Target, a peptidase inhibitor family I36 protein from the Terrabacteria group: MNGILKKAVVGASMLAGIGIGLAAPAGASFSECDASRVCMWGNNDYNWLIGERASGGGLVNLTGDGNNQMDSWGNRTTRNAAGYGSTGGGGDCQTFQAGERDDNVASWNSDEVTSWKTNGGC

Starting binder, a nanobody (VHH) of 117 residues: QVQLQESGGGLVQAGGSLRLSCKASGITLSEVDTTWYRQAPGKERELVALILDDGHADTVDSVKGRFTISRDNVQNTVYLEMNNLKPEDTAVYYCNAWDPRIKTHYWGQGTQVTVSS

Here is the predicted structure of the unmutated complex.
């Protein structure tokens, strides 16, 4: 079941096979976030996708290399989402406003997301 | 100077239709993310519809099938077409543009929609 074509992560599964576009990506870009998804990247400028989820999901903890790395995000949905500085929705909260994106979160919020949800903001 | 100006509100009977406009100057709406919000008296402002720079458009469930958002890039205007209006749609409607390049919101002053039963 290789249901993921080009996207890592959430929901359907990971990419399989060599898609035509695996030659040097033009760099990470906001377009990695599919319509109707909330996405987080570990570097500024939508570089290094570390999370992508449909709206309506409850809290999950980030695990692995993406944990505490978020520097940019996008919310292509009609519902707010939120990132939290600690597991299980603990710590400081930052709202990912519906229909917005941020290519370089403030240094205060940089590398601070350990859990997140897509079913509401802070 | 960036300006967003809403228009097209008014008084309408339930079941009626209105078309709101959000005309922009000083920014190009096809380069930013645009959202319609509404606020009824005594309630919090709520998102109604969005249209993103790439043309992706969506509406919240409570108005799905009745409201449509669109953008005219020549007129630099975003529209909210509202059909089958209900008294619960009564609110001030606000246009918001989010420019992620400079991390700035722009808001219009709002246009009143009143739906009588």
């Amino acid at each position: 079941m290789n249901g993921i074509l080009k996207k890592a992560v959430v929901g359907a599964s990971m990419l399989a096979g060599i898609g035509i576009g695996l030659a040097a990506p033009a760099g990470a870009s906001f377009s990695e976030c599919d319509a109707s998804r909330v996405c987080m990247w570990g570097n500024n400028d939508y570089n290094w996708l570390i999370g992508e989820r449909a709206s309506g999901g409850g809290l999950v903890n980030l695990t692995g290399d993406g944990n505490n790395q978020m520097d940019s995000w996008g919310n292509r949905t009609t519902r707010n989402a939120a990132g939290y500085g600690s597991t299980g929705g603990g710590g400081d909260c930052q709202t990912f406003q519906a229909g917005e994106r941020d290519d370089n979160v403030a240094s205060w919020n940089s590398d601070e997301v350990t859990s997140w949800k897509t079913n509401g903001g802070c | 100077q960036v300006q967003l100006q809403e228009s097209g509100g008014g008084l309408v009977q339930a079941g009626g239709s209105l078309r709101l406009s959000c005309k922009a100057s000083g920014i190009t709406l096809s380069e930013v993310d645009t959202t319609w919000y509404r606020q009824a008296p005594g309630k919090e402002r709520e998102l109604v519809a969005l249209i993103l720079d790439d043309g992706h458009a969506d509406t919240v469930d409570s108005v799905k099938g009745r409201f449509t958002i669109s953008r005219d890039n020549v007129q630099n205007t975003v529209y909210l077409e509202m059909n089958n209006l209900k008294p619960e749609d009564t609110a001030v409607y606000y246009c918001n543009a989010w420019d992620p390049r400079i991390k700035t919101h722009y808001w219009g002053q709002g246009t009143q929609v009143t739906v009588s039963s």

The site was mostly loop and strand, taking in the target's Ala35 and Ser36, Arg76 to Thr78, and a charged stretch from Gln97 to Asn104. At the outset, the nanobody's CDR2 lay mainly against Arg76 and Thr78, while CDR1 and CDR3 met the charged stretch. Numbering is sequential along each chain and follows no antibody scheme. All structures and binding effects here were computed, not measured. Each step made one substitution in the best design so far, which I call the reference.

The first step set lysine in place of Pro100, in CDR3, against the starting design, and the predicted advantage went to the starting design by a wide margin. Proline had rested on the target's Arg101. The lysine variant could not be placed reliably, so its contacts are unknown, but a positive charge beside an arginine may have been repelled.

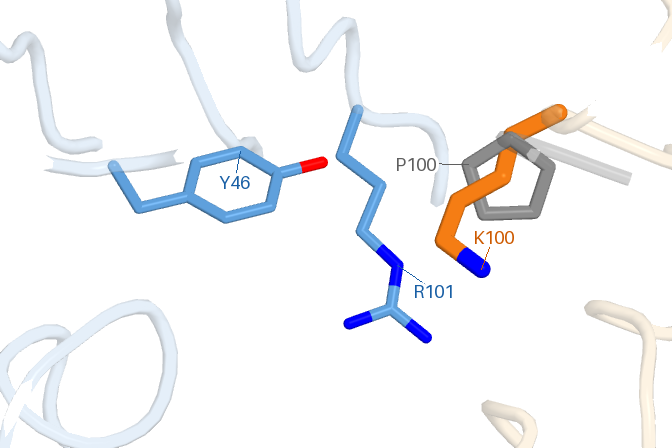
Lysine in place of Pro100 near the target's Tyr46 and Arg101, with the old side chain gray, the new one orange and target residues blue. Each close-up shows one of several predicted models, with close polar atoms joined by dashes; the description keeps to bonds found in a majority of the models.

With phenylalanine in place of Pro100, the modelled interaction gained strength over the reference. The partner was still the target's Arg101, so the gain probably came from the quality of the contact, since an aromatic ring can lie against arginine's flat, charged end. This variant became the reference.

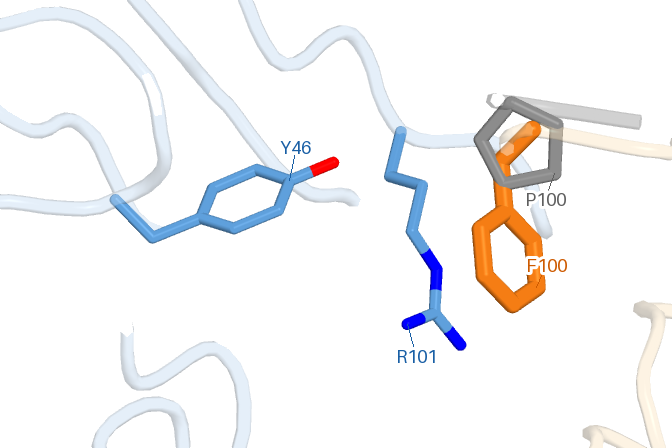
Phenylalanine in place of Pro100, with the target's Tyr46 and Arg101.

Tyrosine in place of His56, in CDR2, sent predicted binding down. Histidine had touched the target's Ala35 and Ser36 and hydrogen-bonded to the backbone of Arg76. Tyrosine leaned on Ala35 and Arg76 and hydrogen-bonded to Ser36 instead. The backbone bond may have been worth more than its replacement, and histidine stayed.

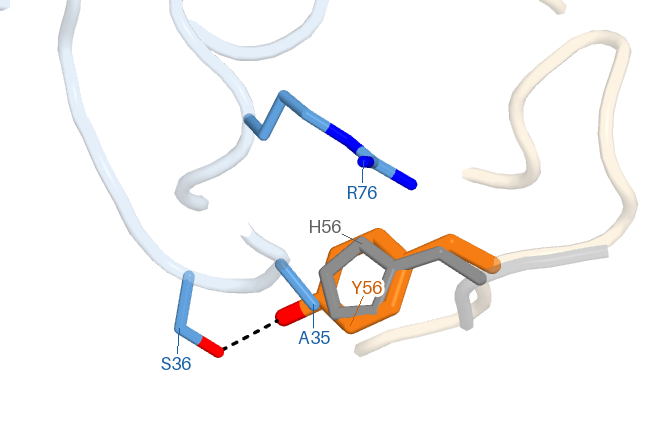
Tyrosine in place of His56, with the target's Ala35, Ser36 and Arg76.

The complex with phenylalanine in place of Asp33, in CDR1, was predicted to bind far more tightly than the reference. Aspartate had formed a salt bridge with the target's Arg101. The ring gave that up and settled against the target's Phe30, Gly99, Glu100 and Arg101, while the binder's Leu52 lost touch with Gly99. Covering this patch with a nonpolar group apparently outweighed the charge pair. The new reference carried both phenylalanines.

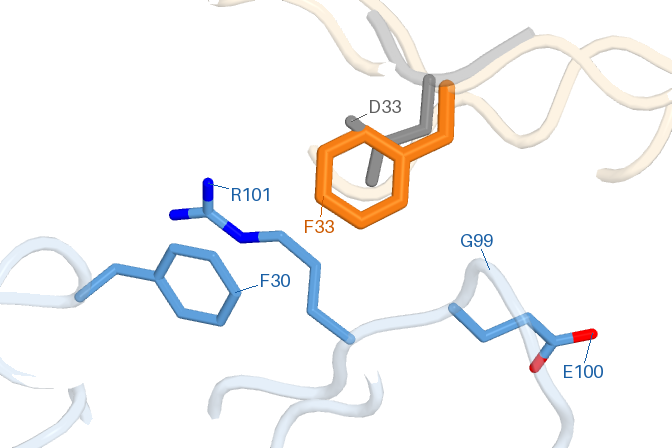
Phenylalanine in place of Asp33, with the target's Phe30, Gly99, Glu100 and Arg101.

In terms of computed binding, leucine in place of Phe100 was a setback. Leucine kept the contact with the target's Arg101 and also reached Asp102 and Asp103. Those extra neighbours are charged and offer little to a hydrocarbon, and leucine has no ring to lay against the arginine, which may explain why phenylalanine held its place.

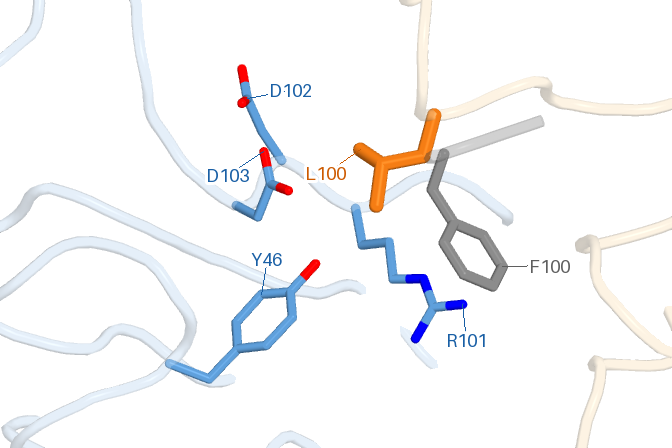
Leucine in place of Phe100, with the target's Tyr46, Arg101, Asp102 and Asp103.

Introduced into the reference, tyrosine in place of Phe100 produced no net change in predicted binding. It sat against the target's Arg101 as phenylalanine had, and its hydroxyl found no new partner. That fitted the idea that the aromatic ring was what counted here. The reference kept phenylalanine.

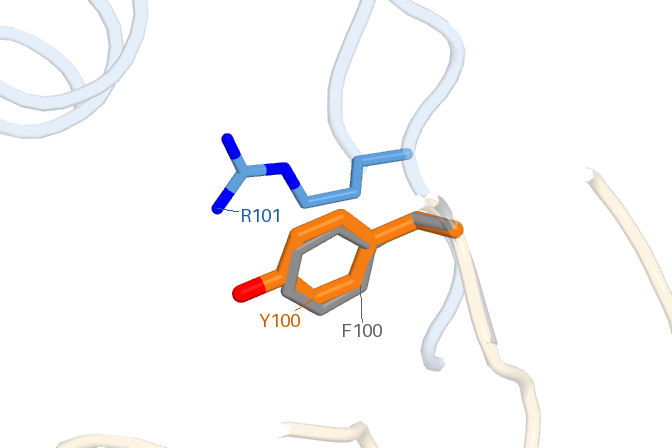
Tyrosine in place of Phe100, with the target's Arg101.

When glutamate in place of Phe33 was compared with the reference, the computed advantage lay heavily with the reference. A salt bridge to the target's Arg101 returned, but the ring's packing on Phe30, Gly99, Glu100 and Arg101 disappeared. The binder's Leu52 regained the target's Gly99, and its His105 stopped pressing on Glu100. Both acids had now fared much worse than phenylalanine, suggesting that this spot rewarded nonpolar bulk over charge pairing.

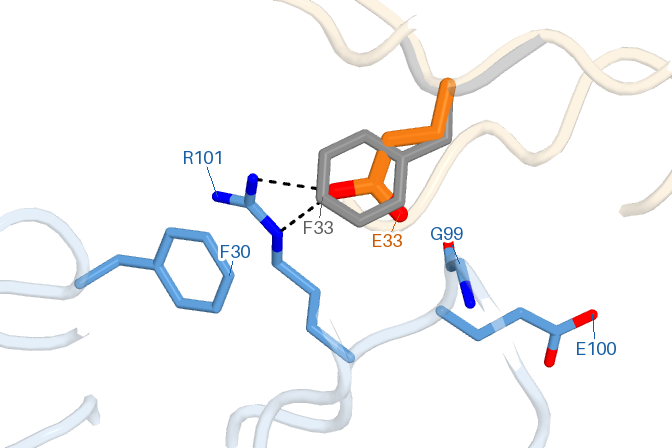
Glutamate in place of Phe33, with the old binder laid onto the new pose and the target's Phe30, Gly99, Glu100 and Arg101 drawn.

The interaction modelled for glutamine in place of Lys103, in CDR3, lost strength against the reference. Lysine had formed salt bridges with the target's Asp102 and Asp103 and a hydrogen bond to the backbone of Asn104. Glutamine managed only a hydrogen bond to Asp102. A neutral amide was probably a poor stand-in for a positive charge on such an acidic loop, and lysine remained.

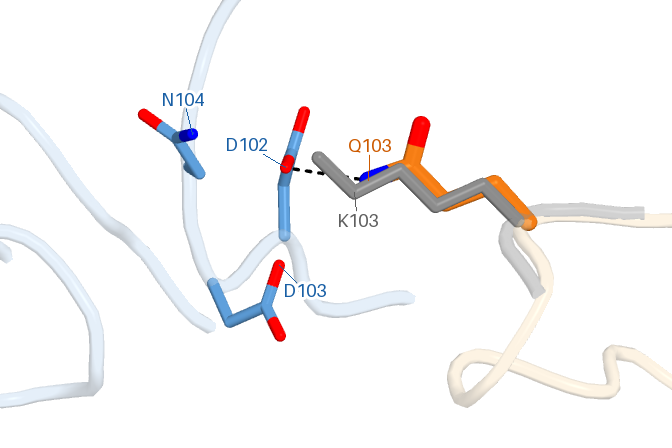
Glutamine in place of Lys103, with the target's Asp102, Asp103 and Asn104.

Leucine in place of Phe33 left predicted binding flat. The smaller side chain still covered the target's Gly99 and Glu100 but no longer reached Phe30 or Arg101. Elsewhere, the binder's Trp98 traded its hydrogen bond to the Arg101 backbone for packing on that residue, its Lys103 lost the bridge to the target's Asp103, and its His105 stopped packing on Glu100. The contacts do not explain why these losses cost so little, but the tie suggested that position 33 needed hydrophobicity more than aromaticity. Phenylalanine was retained.

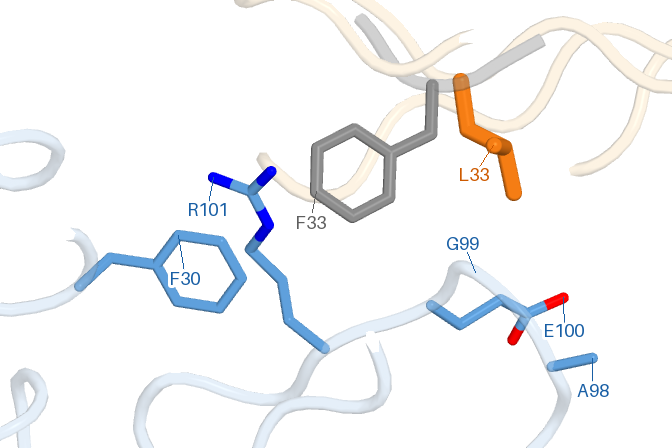
Leucine in place of Phe33, with the target's Phe30, Ala98, Gly99, Glu100 and Arg101.

With proline in place of Leu50, in CDR2, the complex was expected to bind much less tightly than the reference. Leucine had lain against the target's Thr78, and the variant gave no trustworthy binding geometry. Proline restricts the backbone and lacks an amide hydrogen, so it may have distorted the strand leading into the loop.

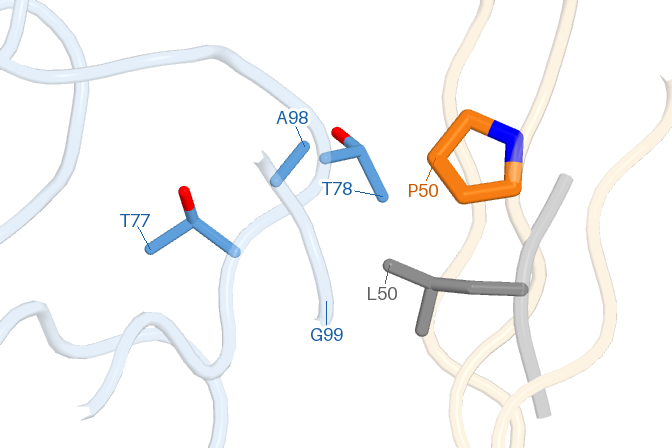
Proline in place of Leu50, with the target's Thr77, Thr78, Ala98 and Gly99.

For predicted binding, glutamate in place of Asp58, also in CDR2, was neither a gain nor a loss. Aspartate had simply rested on the target's Thr78, whereas the longer glutamate hydrogen-bonded to the Thr78 backbone and both touched and hydrogen-bonded to Ser36. The new bonds brought no evident benefit, perhaps because they only replaced bonds to water. Aspartate stayed.

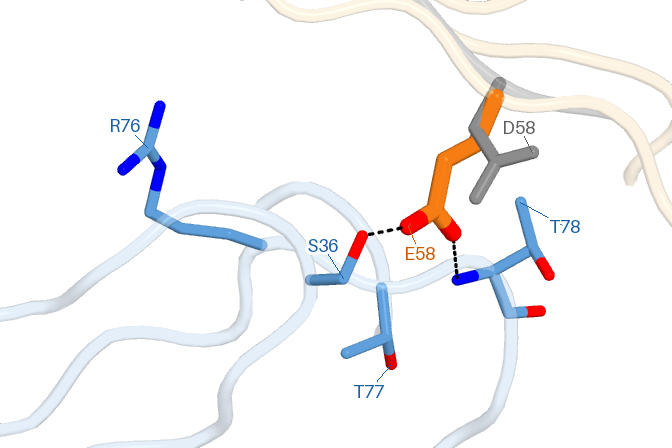
Glutamate in place of Asp58, with the target's Ser36, Arg76, Thr77 and Thr78.

Putting phenylalanine in place of Leu50 produced a loss in computed binding. Where leucine had met only the target's Thr78, the ring spread across Arg76, Thr77, Thr78 and Gly99. The wider contact does not itself account for the loss, though the ring may have crowded a space that suited leucine. It was not carried forward.

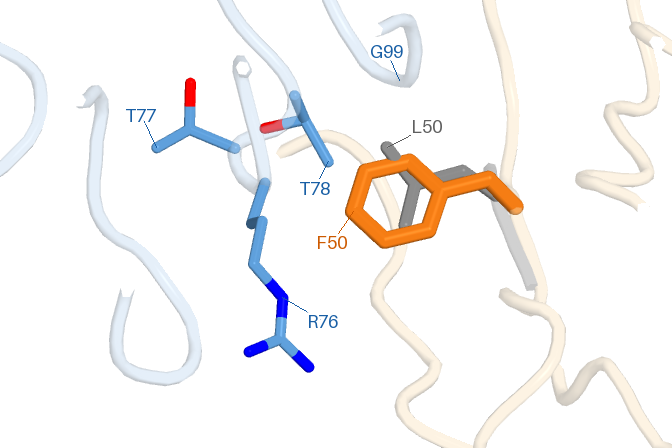
Phenylalanine in place of Leu50, with the target's Arg76, Thr77, Thr78 and Gly99.

Between serine in place of Leu52, in CDR2, and the reference, the prediction strongly favored the reference. Leucine had packed against the target's Arg76, which serine hardly reached, and the binder's His56 lost its hydrogen bond to that arginine's backbone. New contacts from the binder's Leu50 to the target's Thr77, and from its Asp58 to Ser36, did not compensate. Leucine's bulk probably helped seat CDR2 on the arginine.

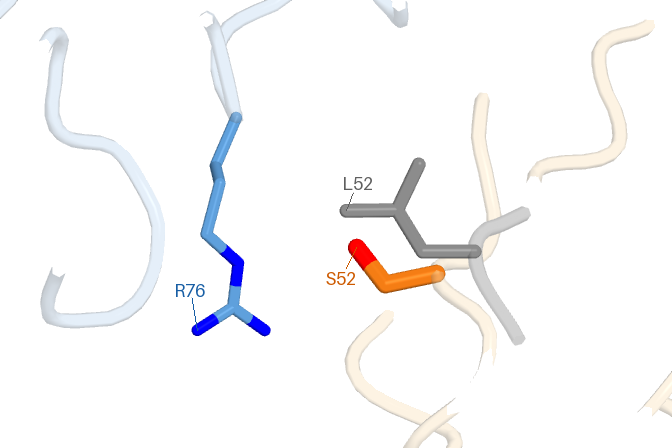
Serine in place of Leu52, with the target's Arg76.

The variant with phenylalanine in place of Lys103 lost a great deal of predicted strength against the reference. The ring lay on the target's Asp102, with none of lysine's salt bridges or its hydrogen bond to the Asn104 backbone. The drop was larger than with glutamine, plausibly because phenylalanine could offer the acidic loop neither a charge nor a hydrogen bond.

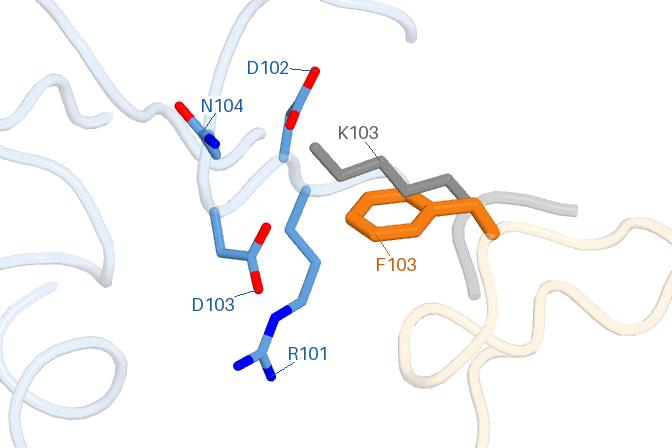
Phenylalanine in place of Lys103, with the target's Arg101, Asp102, Asp103 and Asn104.

With serine in place of Asp54, in CDR2, computed binding fell sharply. Aspartate had formed a salt bridge with the target's Arg76, and the short, neutral serine only grazed that residue. Unlike the bridge given up at position 33, this one was exchanged for almost nothing, which likely explains the cost. Aspartate was kept.

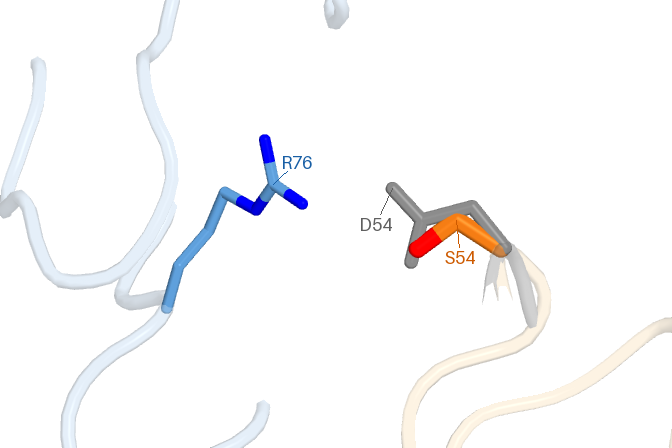
Serine in place of Asp54, with the target's Arg76.

The complex with serine in place of Thr59 was predicted to bind about as tightly as the reference. Both side chains only brushed the target's Thr78 from the edge of CDR2, so removing a methyl group presumably took little from the interface. The reference was unchanged.

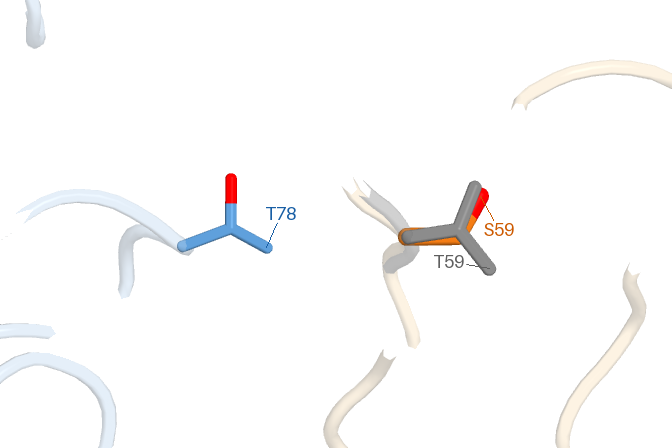
Serine in place of Thr59, with the target's Thr78.

In modelled binding, proline in place of Lys103 was a long way behind the reference. The variant's position on the target was too uncertain to read contacts from. Proline could not supply lysine's bonds to the target's Asp102, Asp103 and Asn104, and it may also have bent CDR3 out of shape.

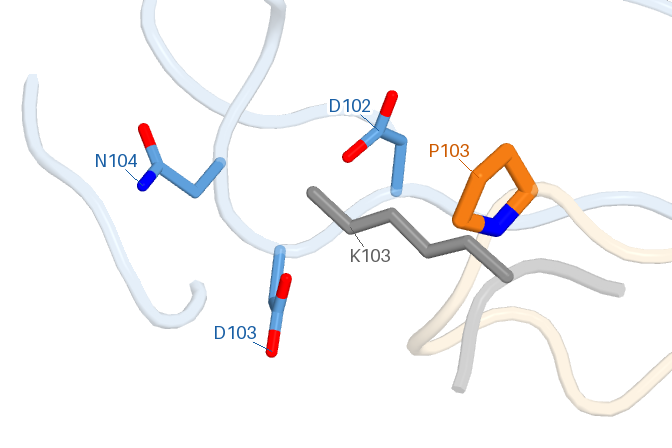
Proline in place of Lys103, with the variant laid onto the earlier design's pose and the target's Asp102, Asp103 and Asn104 drawn.

Introducing arginine in place of Trp98, in CDR3, produced a large loss in predicted binding. Tryptophan had lain against the target's Glu100 and hydrogen-bonded to the backbone of Arg101. No dependable arrangement emerged for the variant, so the cause is uncertain. Although arginine might in principle pair with Glu100, it removed a broad ring and brought a positive charge close to Arg101.

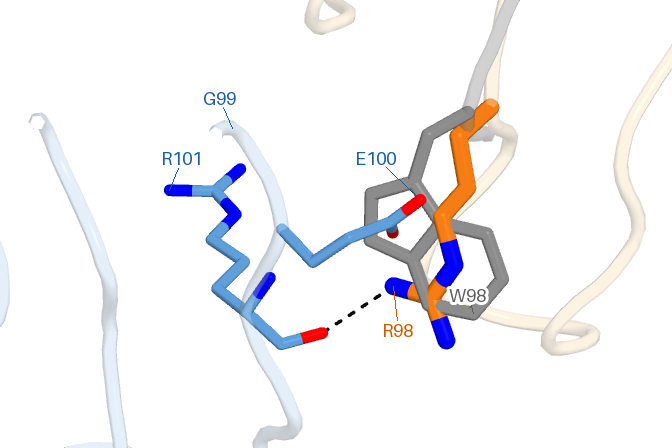
Arginine in place of Trp98, with the target's Gly99, Glu100 and Arg101.

Glutamine in place of Thr59, weighed against the reference, came out as a predicted tie. Despite its greater length, glutamine made only the same glancing contact with the target's Thr78. As with serine, the position seemed too peripheral to matter much, and threonine remained.

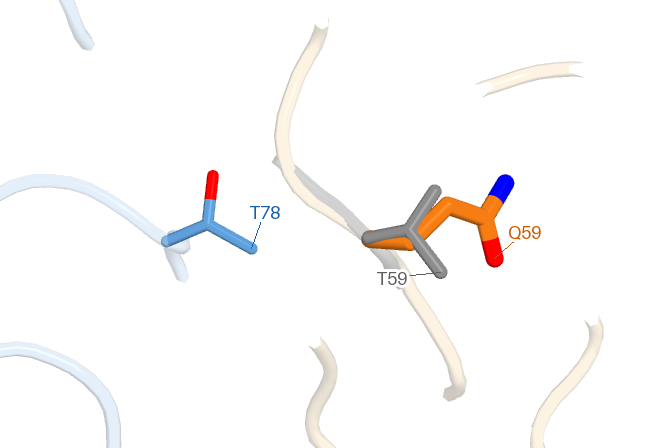
Glutamine in place of Thr59, with the target's Thr78.

The best design overall therefore carried phenylalanine in place of both Asp33 and Pro100. It was predicted to bind far better than the start, with a confidently modelled interface.

Final sequence: QVQLQESGGGLVQAGGSLRLSCKASGITLSEVFTTWYRQAPGKERELVALILDDGHADTVDSVKGRFTISRDNVQNTVYLEMNNLKPEDTAVYYCNAWDFRIKTHYWGQGTQVTVSS

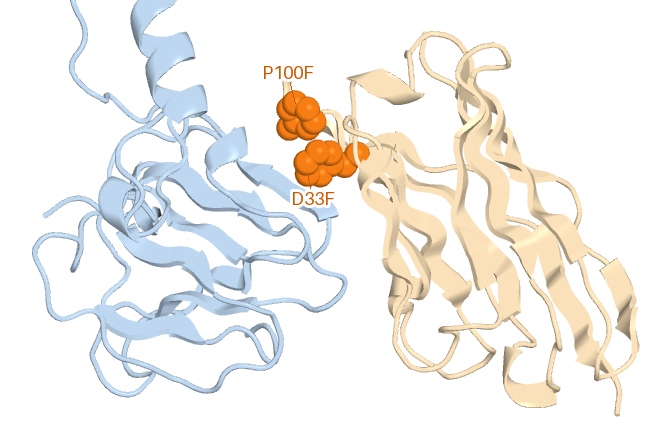
The whole final complex, with the target pale blue, the binder pale orange and the side chains that differ from the start as orange spheres.

Against this target, the predictions favor nonpolar and aromatic side chains around the strand from Gly99 to Arg101. That means a hydrophobe at binder position 33, either phenylalanine or leucine, an aromatic ring at 100, either phenylalanine or tyrosine, and Trp98 retained. On either side they favor matched charges, with the binder's Lys103 facing the target's Asp102 and Asp103, and its Asp54 facing Arg76. The binder's Leu50, Leu52 and His56 appear to fit the target's Arg76 to Thr78 loop better than the alternatives tried, while positions 58 and 59 tolerated their polar replacements. The final model also had the binder's Tyr37, Leu47 and His105 at the interface, but these were never varied.

The predictions argue against an acid at binder position 33, a positive charge at 98 or 100, a neutral residue at 103, serine at 52 or 54, proline at 50, and larger rings at 50 or 56. Extra contacts alone did not reliably improve predicted binding, so the side chain's chemistry and fit are the better guide.